Nanobody replacements against a bacterial leucine-rich repeat protein

The target is a bacterial leucine-rich repeat domain-containing protein, possibly a single domain of it. The binder is a 118-residue nanobody.

Target: MRLPQKNERWQELTIHQEVQDETSPGWIRLLELVDEAAADGREVFEPLTNMPPEHSIQIVTLPPSISKLKQVKRLVLYGSSLVRIPPEIGDMTSLKDFSPYTSYRLHWFPYEIRRCKNLRSSVVSTRAIYGNYKFRPPFPALPQHSTLLRPKTCSMCDREFSEAPLQRWTSRRMGSDIVPLLIHACSDECLDSIKDAPDGYVKRPHRGGPGLQQPPPLR

Starting nanobody: QVQLVETGGGLVQPGGSLKLSCAASGSSFSDYTMGWYRQAPGKQRELVATMTSVGLIKSEDSVKGRFTISRDNAKNTVYLQMNSLKPEDTAVYYCNAAIFLDPDANYWGQGTQVTVSS

The site is mostly loop and strand, and rich in basic side chains. It takes in target residues I113 and R114 in a helix, L119 to S122, R172 to S176, K195 to D199, and the C-terminal tail around L218 and R219. Numbering runs sequentially along each chain.

All structures here are modeled, so every effect on binding is a prediction, not a measurement. Each design is compared with the baseline, the best design up to that point. The replaced residues are always the nanobody's.

Design 1. F100Y alters a CDR3 ring lying against target residues L119 to S122, M174 and G175. The replacement is expected to enhance affinity and enters the baseline. Tyrosine keeps those contacts and hydrogen-bonds to target S122, so its hydroxyl probably suits the polar rim of this patch.

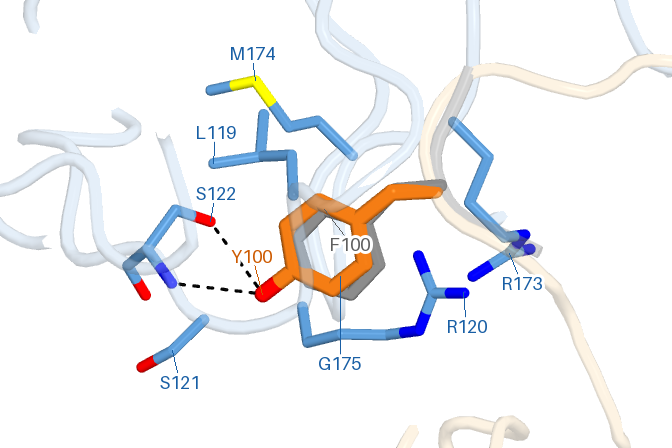
F100Y beside target L119 to S122, M174 and G175, with the old side chain gray, the new one orange and target residues blue. In every panel, a dashed line is a polar contact in that particular model; the description keeps to bonds found in a majority of the models.

Design 2. S53G removes a CDR2 side chain that only grazes target R120. Predicted affinity falls sharply, and the model cannot place the nanobody reliably. So slight a contact does not explain the loss; glycine may make the loop too flexible.

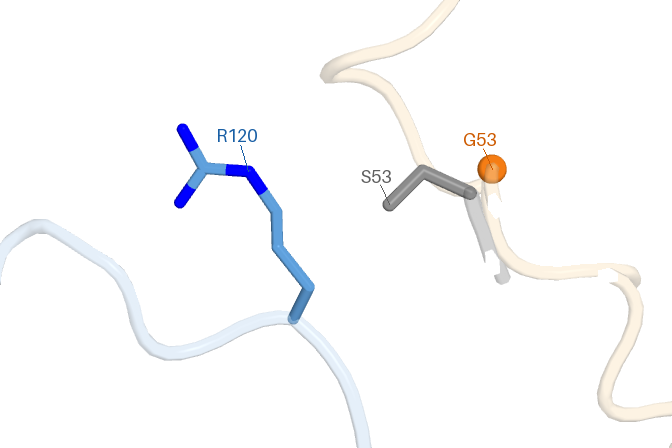
S53G overlaid on the baseline pose, near target R120.

Design 3. D31T changes a CDR1 residue at the edge of target R120, while P103D replaces a CDR3 proline resting against target R172 and K195. The pair is predicted to be severely damaging. T31 stays peripheral, and D103 forms a salt bridge with R172 but leaves K195. This design alone cannot apportion the loss.

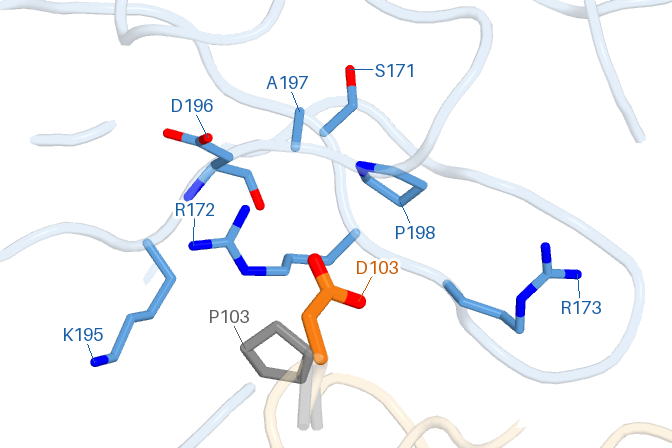
P103D near target R172 and K195.

Design 4. A98F and N106D change two CDR3 residues that each make only glancing contact with target R173. Predicted affinity rises, and both are carried forward. F98 lies against R173 and G175, D106 forms a salt bridge with R173, and nanobody N96 gains a hydrogen bond to it. Surrounding the arginine with a ring and an acid plausibly outweighs the contacts CDR2 loses with target S176 and D177, though neither replacement can be credited separately.

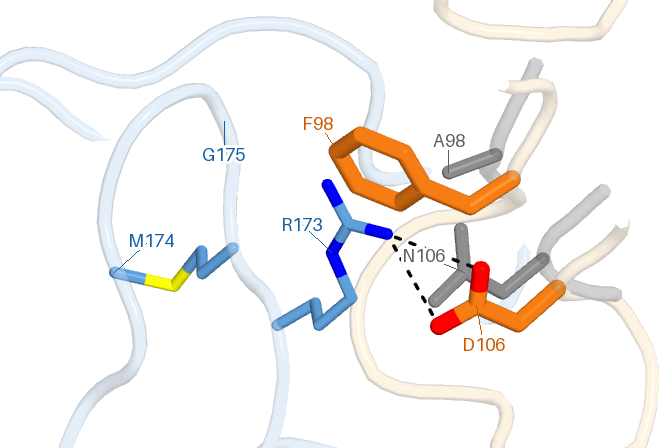
A98F and N106D beside target R173, M174 and G175.

Design 5. L101Y replaces a CDR3 leucine that nestles among target I113, R114 and M174 and shares a backbone hydrogen bond with R173. This is predicted to impair binding greatly. No dependable complex emerges, perhaps because a long, flat ring fits poorly in the leucine's place.

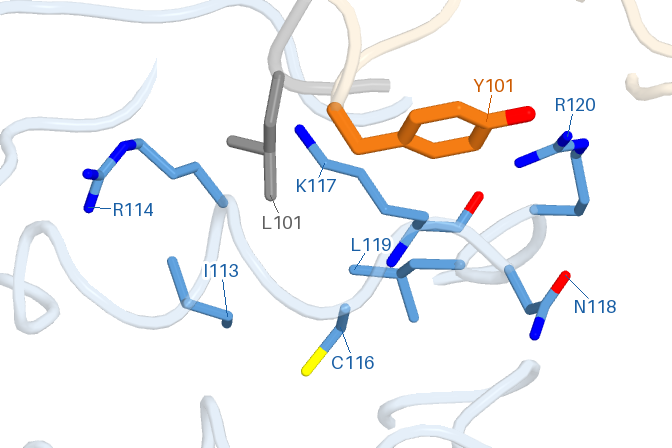
L101Y overlaid on the baseline pose, near target I113, R114 and L119.

Design 6. D31Y and V54Y put tyrosines into CDR1 and CDR2. Here D31 makes a backbone hydrogen bond with target R120, and V54 brushes R120 and S121. The combination is expected to reduce affinity substantially. The nanobody shifts, and neither tyrosine finds a stable contact. One or both may be too bulky for this edge of the site.

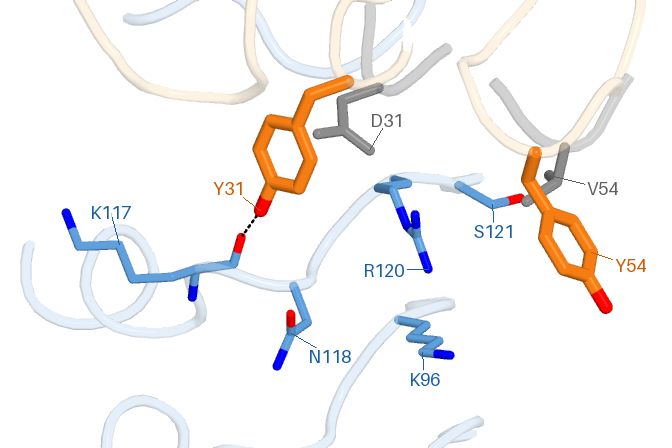
D31Y and V54Y near target R120 and S121.

Design 7. L101I swaps the leucine beside target I113, R114 and M174 for its isomer. Predicted affinity drops steeply, and the binding mode becomes uncertain. Size and hydrophobicity are preserved, which points to shape: branching next to the backbone may disturb the fit or the hydrogen bond to target R173.

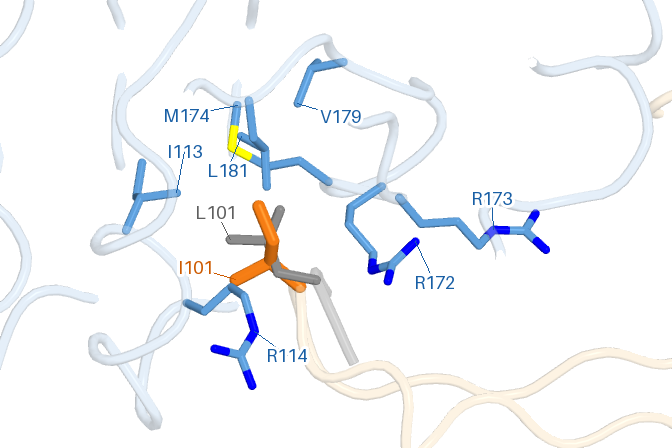
L101I near target I113, R114, R173 and M174.

Design 8. P103I puts a branched hydrocarbon where proline meets target R172 and K195. It is predicted to be highly damaging. Isoleucine touches K195 and P198 but loses R172. Proline's restraint on the loop may matter more than added nonpolar surface.

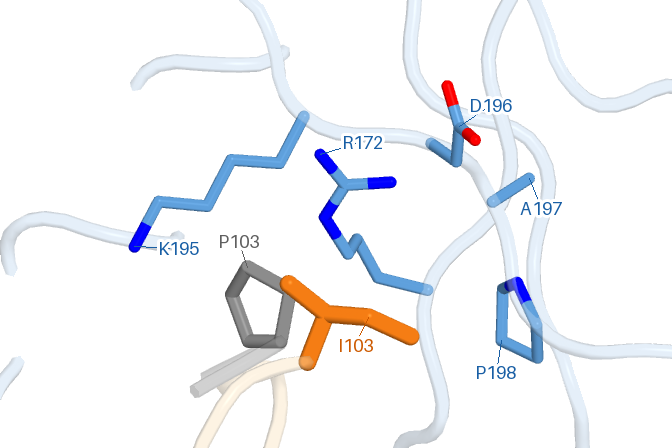
P103I near target R172, K195 and P198.

Design 9. I99F enlarges a CDR3 residue that skims target R120, and D106S removes the acid paired with target R173. Together they are expected to reduce affinity markedly, and the model settles on no convincing arrangement. Losing the salt bridge is a plausible cause, but the new ring could also be responsible.

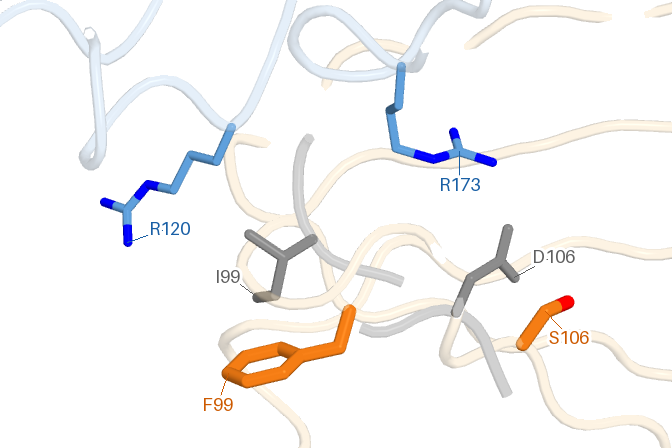
I99F and D106S near target R120 and R173.

Design 10. P103D now appears alone, again replacing the proline against target R172 and K195. Predicted affinity falls a long way. Yet the aspartate forms salt bridges with target R114 and R172 and still touches K195, so the contacts do not explain the result. As with isoleucine, the likely cost is the loss of proline's rigidity.

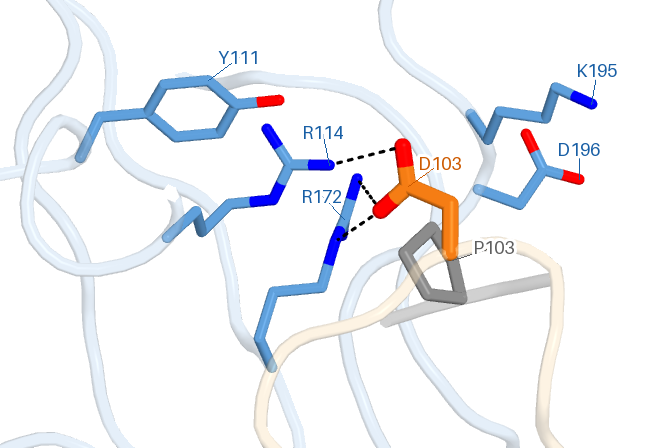
P103D near target R114, R172 and K195.

Design 11. T50I changes a CDR2 threonine that hardly reaches target S176. The replacement is predicted to be advantageous and joins the baseline. Isoleucine sits against S176, probably closing a small gap while keeping threonine's branching.

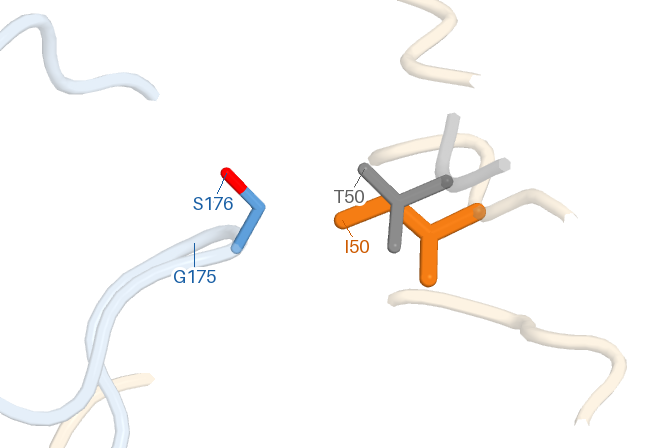
T50I beside target G175 and S176.

Design 12. I50T reverts the residue against target S176, and F98Y adds a hydroxyl to the ring on target R173 and G175. This is predicted to impair binding. T50 has no consistent contact, while Y98 stays on R173 and hydrogen-bonds to the G175 backbone. The reversion could account for the decline, leaving the effect of F98Y unresolved.

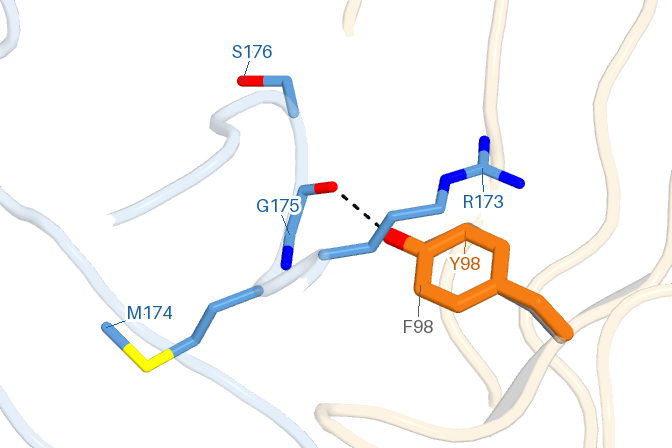
F98Y beside target R173 to S176.

Design 13. L56I alters a CDR2 residue in light contact with target S121. Predicted affinity is essentially unchanged, and the baseline keeps leucine. Isoleucine is just as marginal, which probably explains why branching matters little here.

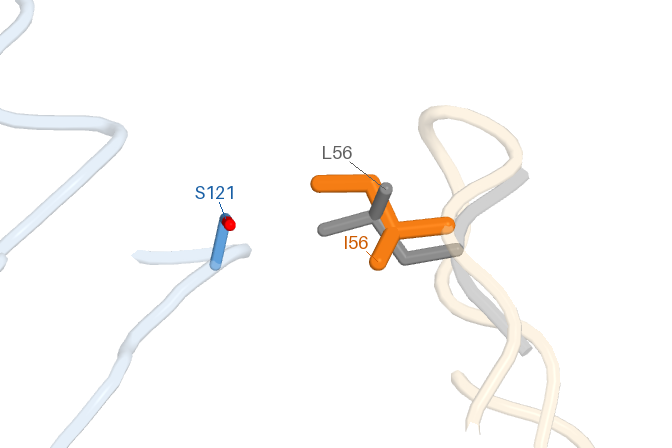
L56I near target S121.

Design 14. L101W brings the largest side chain to the leucine's place among target I113, R114 and M174. It is predicted to be very damaging. Tryptophan keeps those neighbors, reaches L119 and R172, and hydrogen-bonds to the C116 backbone. However, the backbone bond to R173 disappears and nanobody P103 comes off R172, suggesting that the ring displaces the loop.

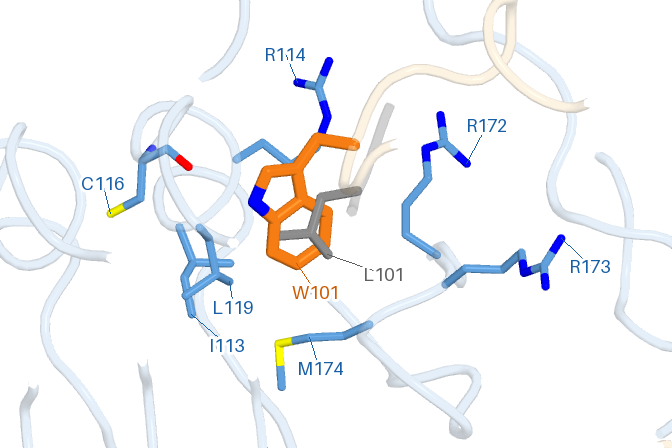
W101 from the L101W replacement among target I113, R114, C116, L119 and M174.

Design 15. Y100T shrinks the residue covering target L119 to S121, M174 and G175, and D104Y replaces the acid paired with target K195. The design is expected to reduce affinity considerably. The nanobody moves: T100 hydrogen-bonds to the R120 and G175 backbones but covers less of the patch, and Y104 touches K195 without a charge to offer. Either loss could be responsible.

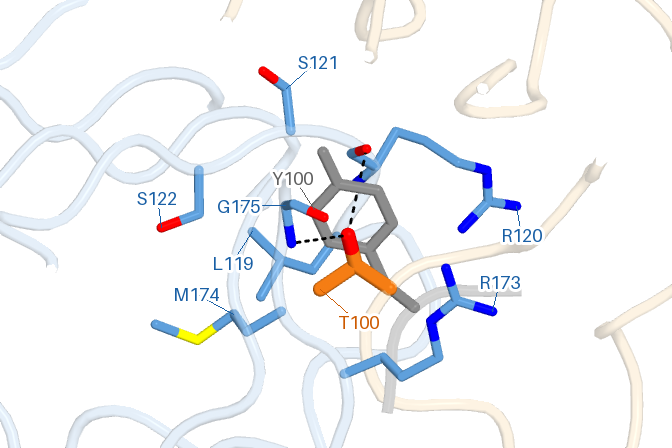
Y100T near target L119 to S122, M174 and G175.

Design 16. I99L changes the residue on the fringe of target R120. It is predicted to be tolerated, with no real gain, so isoleucine stays. Leucine makes similarly faint contact, and the position seems to contribute little directly.

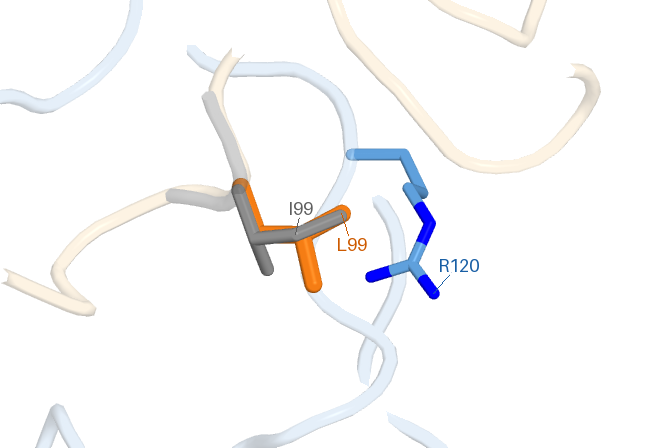
I99L near target R120.

Design 17. N96Q lengthens an amide hydrogen-bonded to target R173, and L101S puts a small polar residue in place of the leucine beside target I113, R114 and M174. Predicted affinity falls heavily, and no trustworthy docking results. Losing the leucine fits the earlier results at that position, although N96Q may contribute.

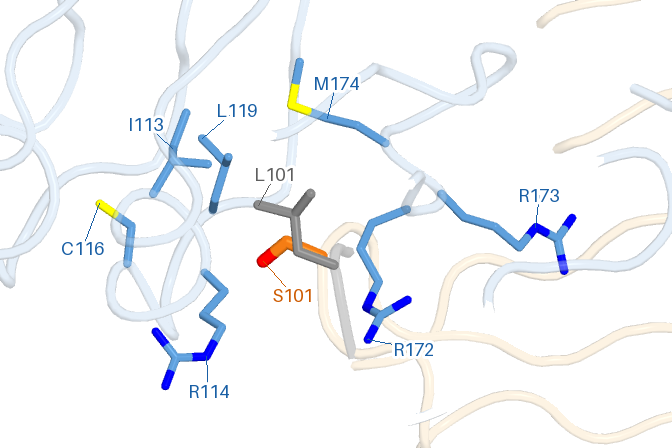
L101S overlaid on the baseline pose, near target I113, R114 and M174.

The best is design 11, which carries T50I, A98F, F100Y and N106D. Its interface is modeled with confidence, and it is predicted to bind far better than the starting nanobody.

Final nanobody: QVQLVETGGGLVQPGGSLKLSCAASGSSFSDYTMGWYRQAPGKQRELVAIMTSVGLIKSEDSVKGRFTISRDNAKNTVYLQMNSLKPEDTAVYYCNAFIYLDPDADYWGQGTQVTVSS

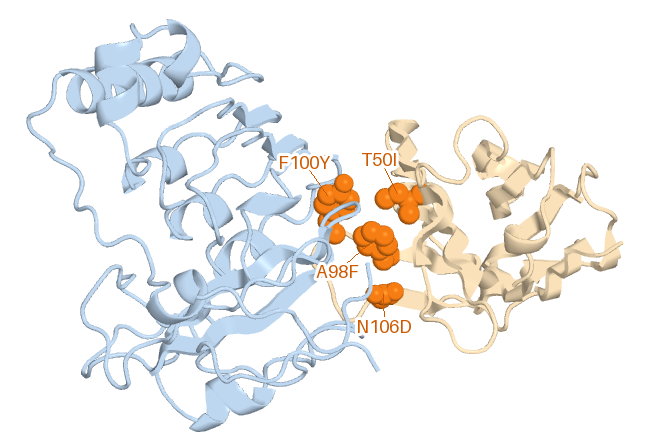
The final complex, with the target pale blue, the nanobody pale orange and side chains that differ from the start as orange spheres.

The predictions favor a CDR3 fitted closely around target R173 to G175. On the nanobody, that means an aromatic F98 and an acidic D106, supported as a pair, with N96 and framework Y37 hydrogen-bonding to R173. Tyrosine is favored at 100, covering target L119 to S121 and M174; its hydrogen bond goes to the R120 backbone in the final model. Position 101 appears to need leucine specifically, and 103 proline. Isoleucine at 50 adds contact with target S176.

Around this core, the model pairs nanobody D104 with target K195, R45 with D199 and E60 with R219, while Q44, R45 and L47 hold the target's tail. None of these was tested alone. Peripheral positions 56 and 99 accept either leucine or isoleucine.

The predictions argue against glycine at 53, tyrosines at 31 and 54 together, and rings or a different branching pattern at 101. They also warn against trading P103 for an acid: even on this basic surface, new salt bridges seem worth less than keeping the shape of the loop.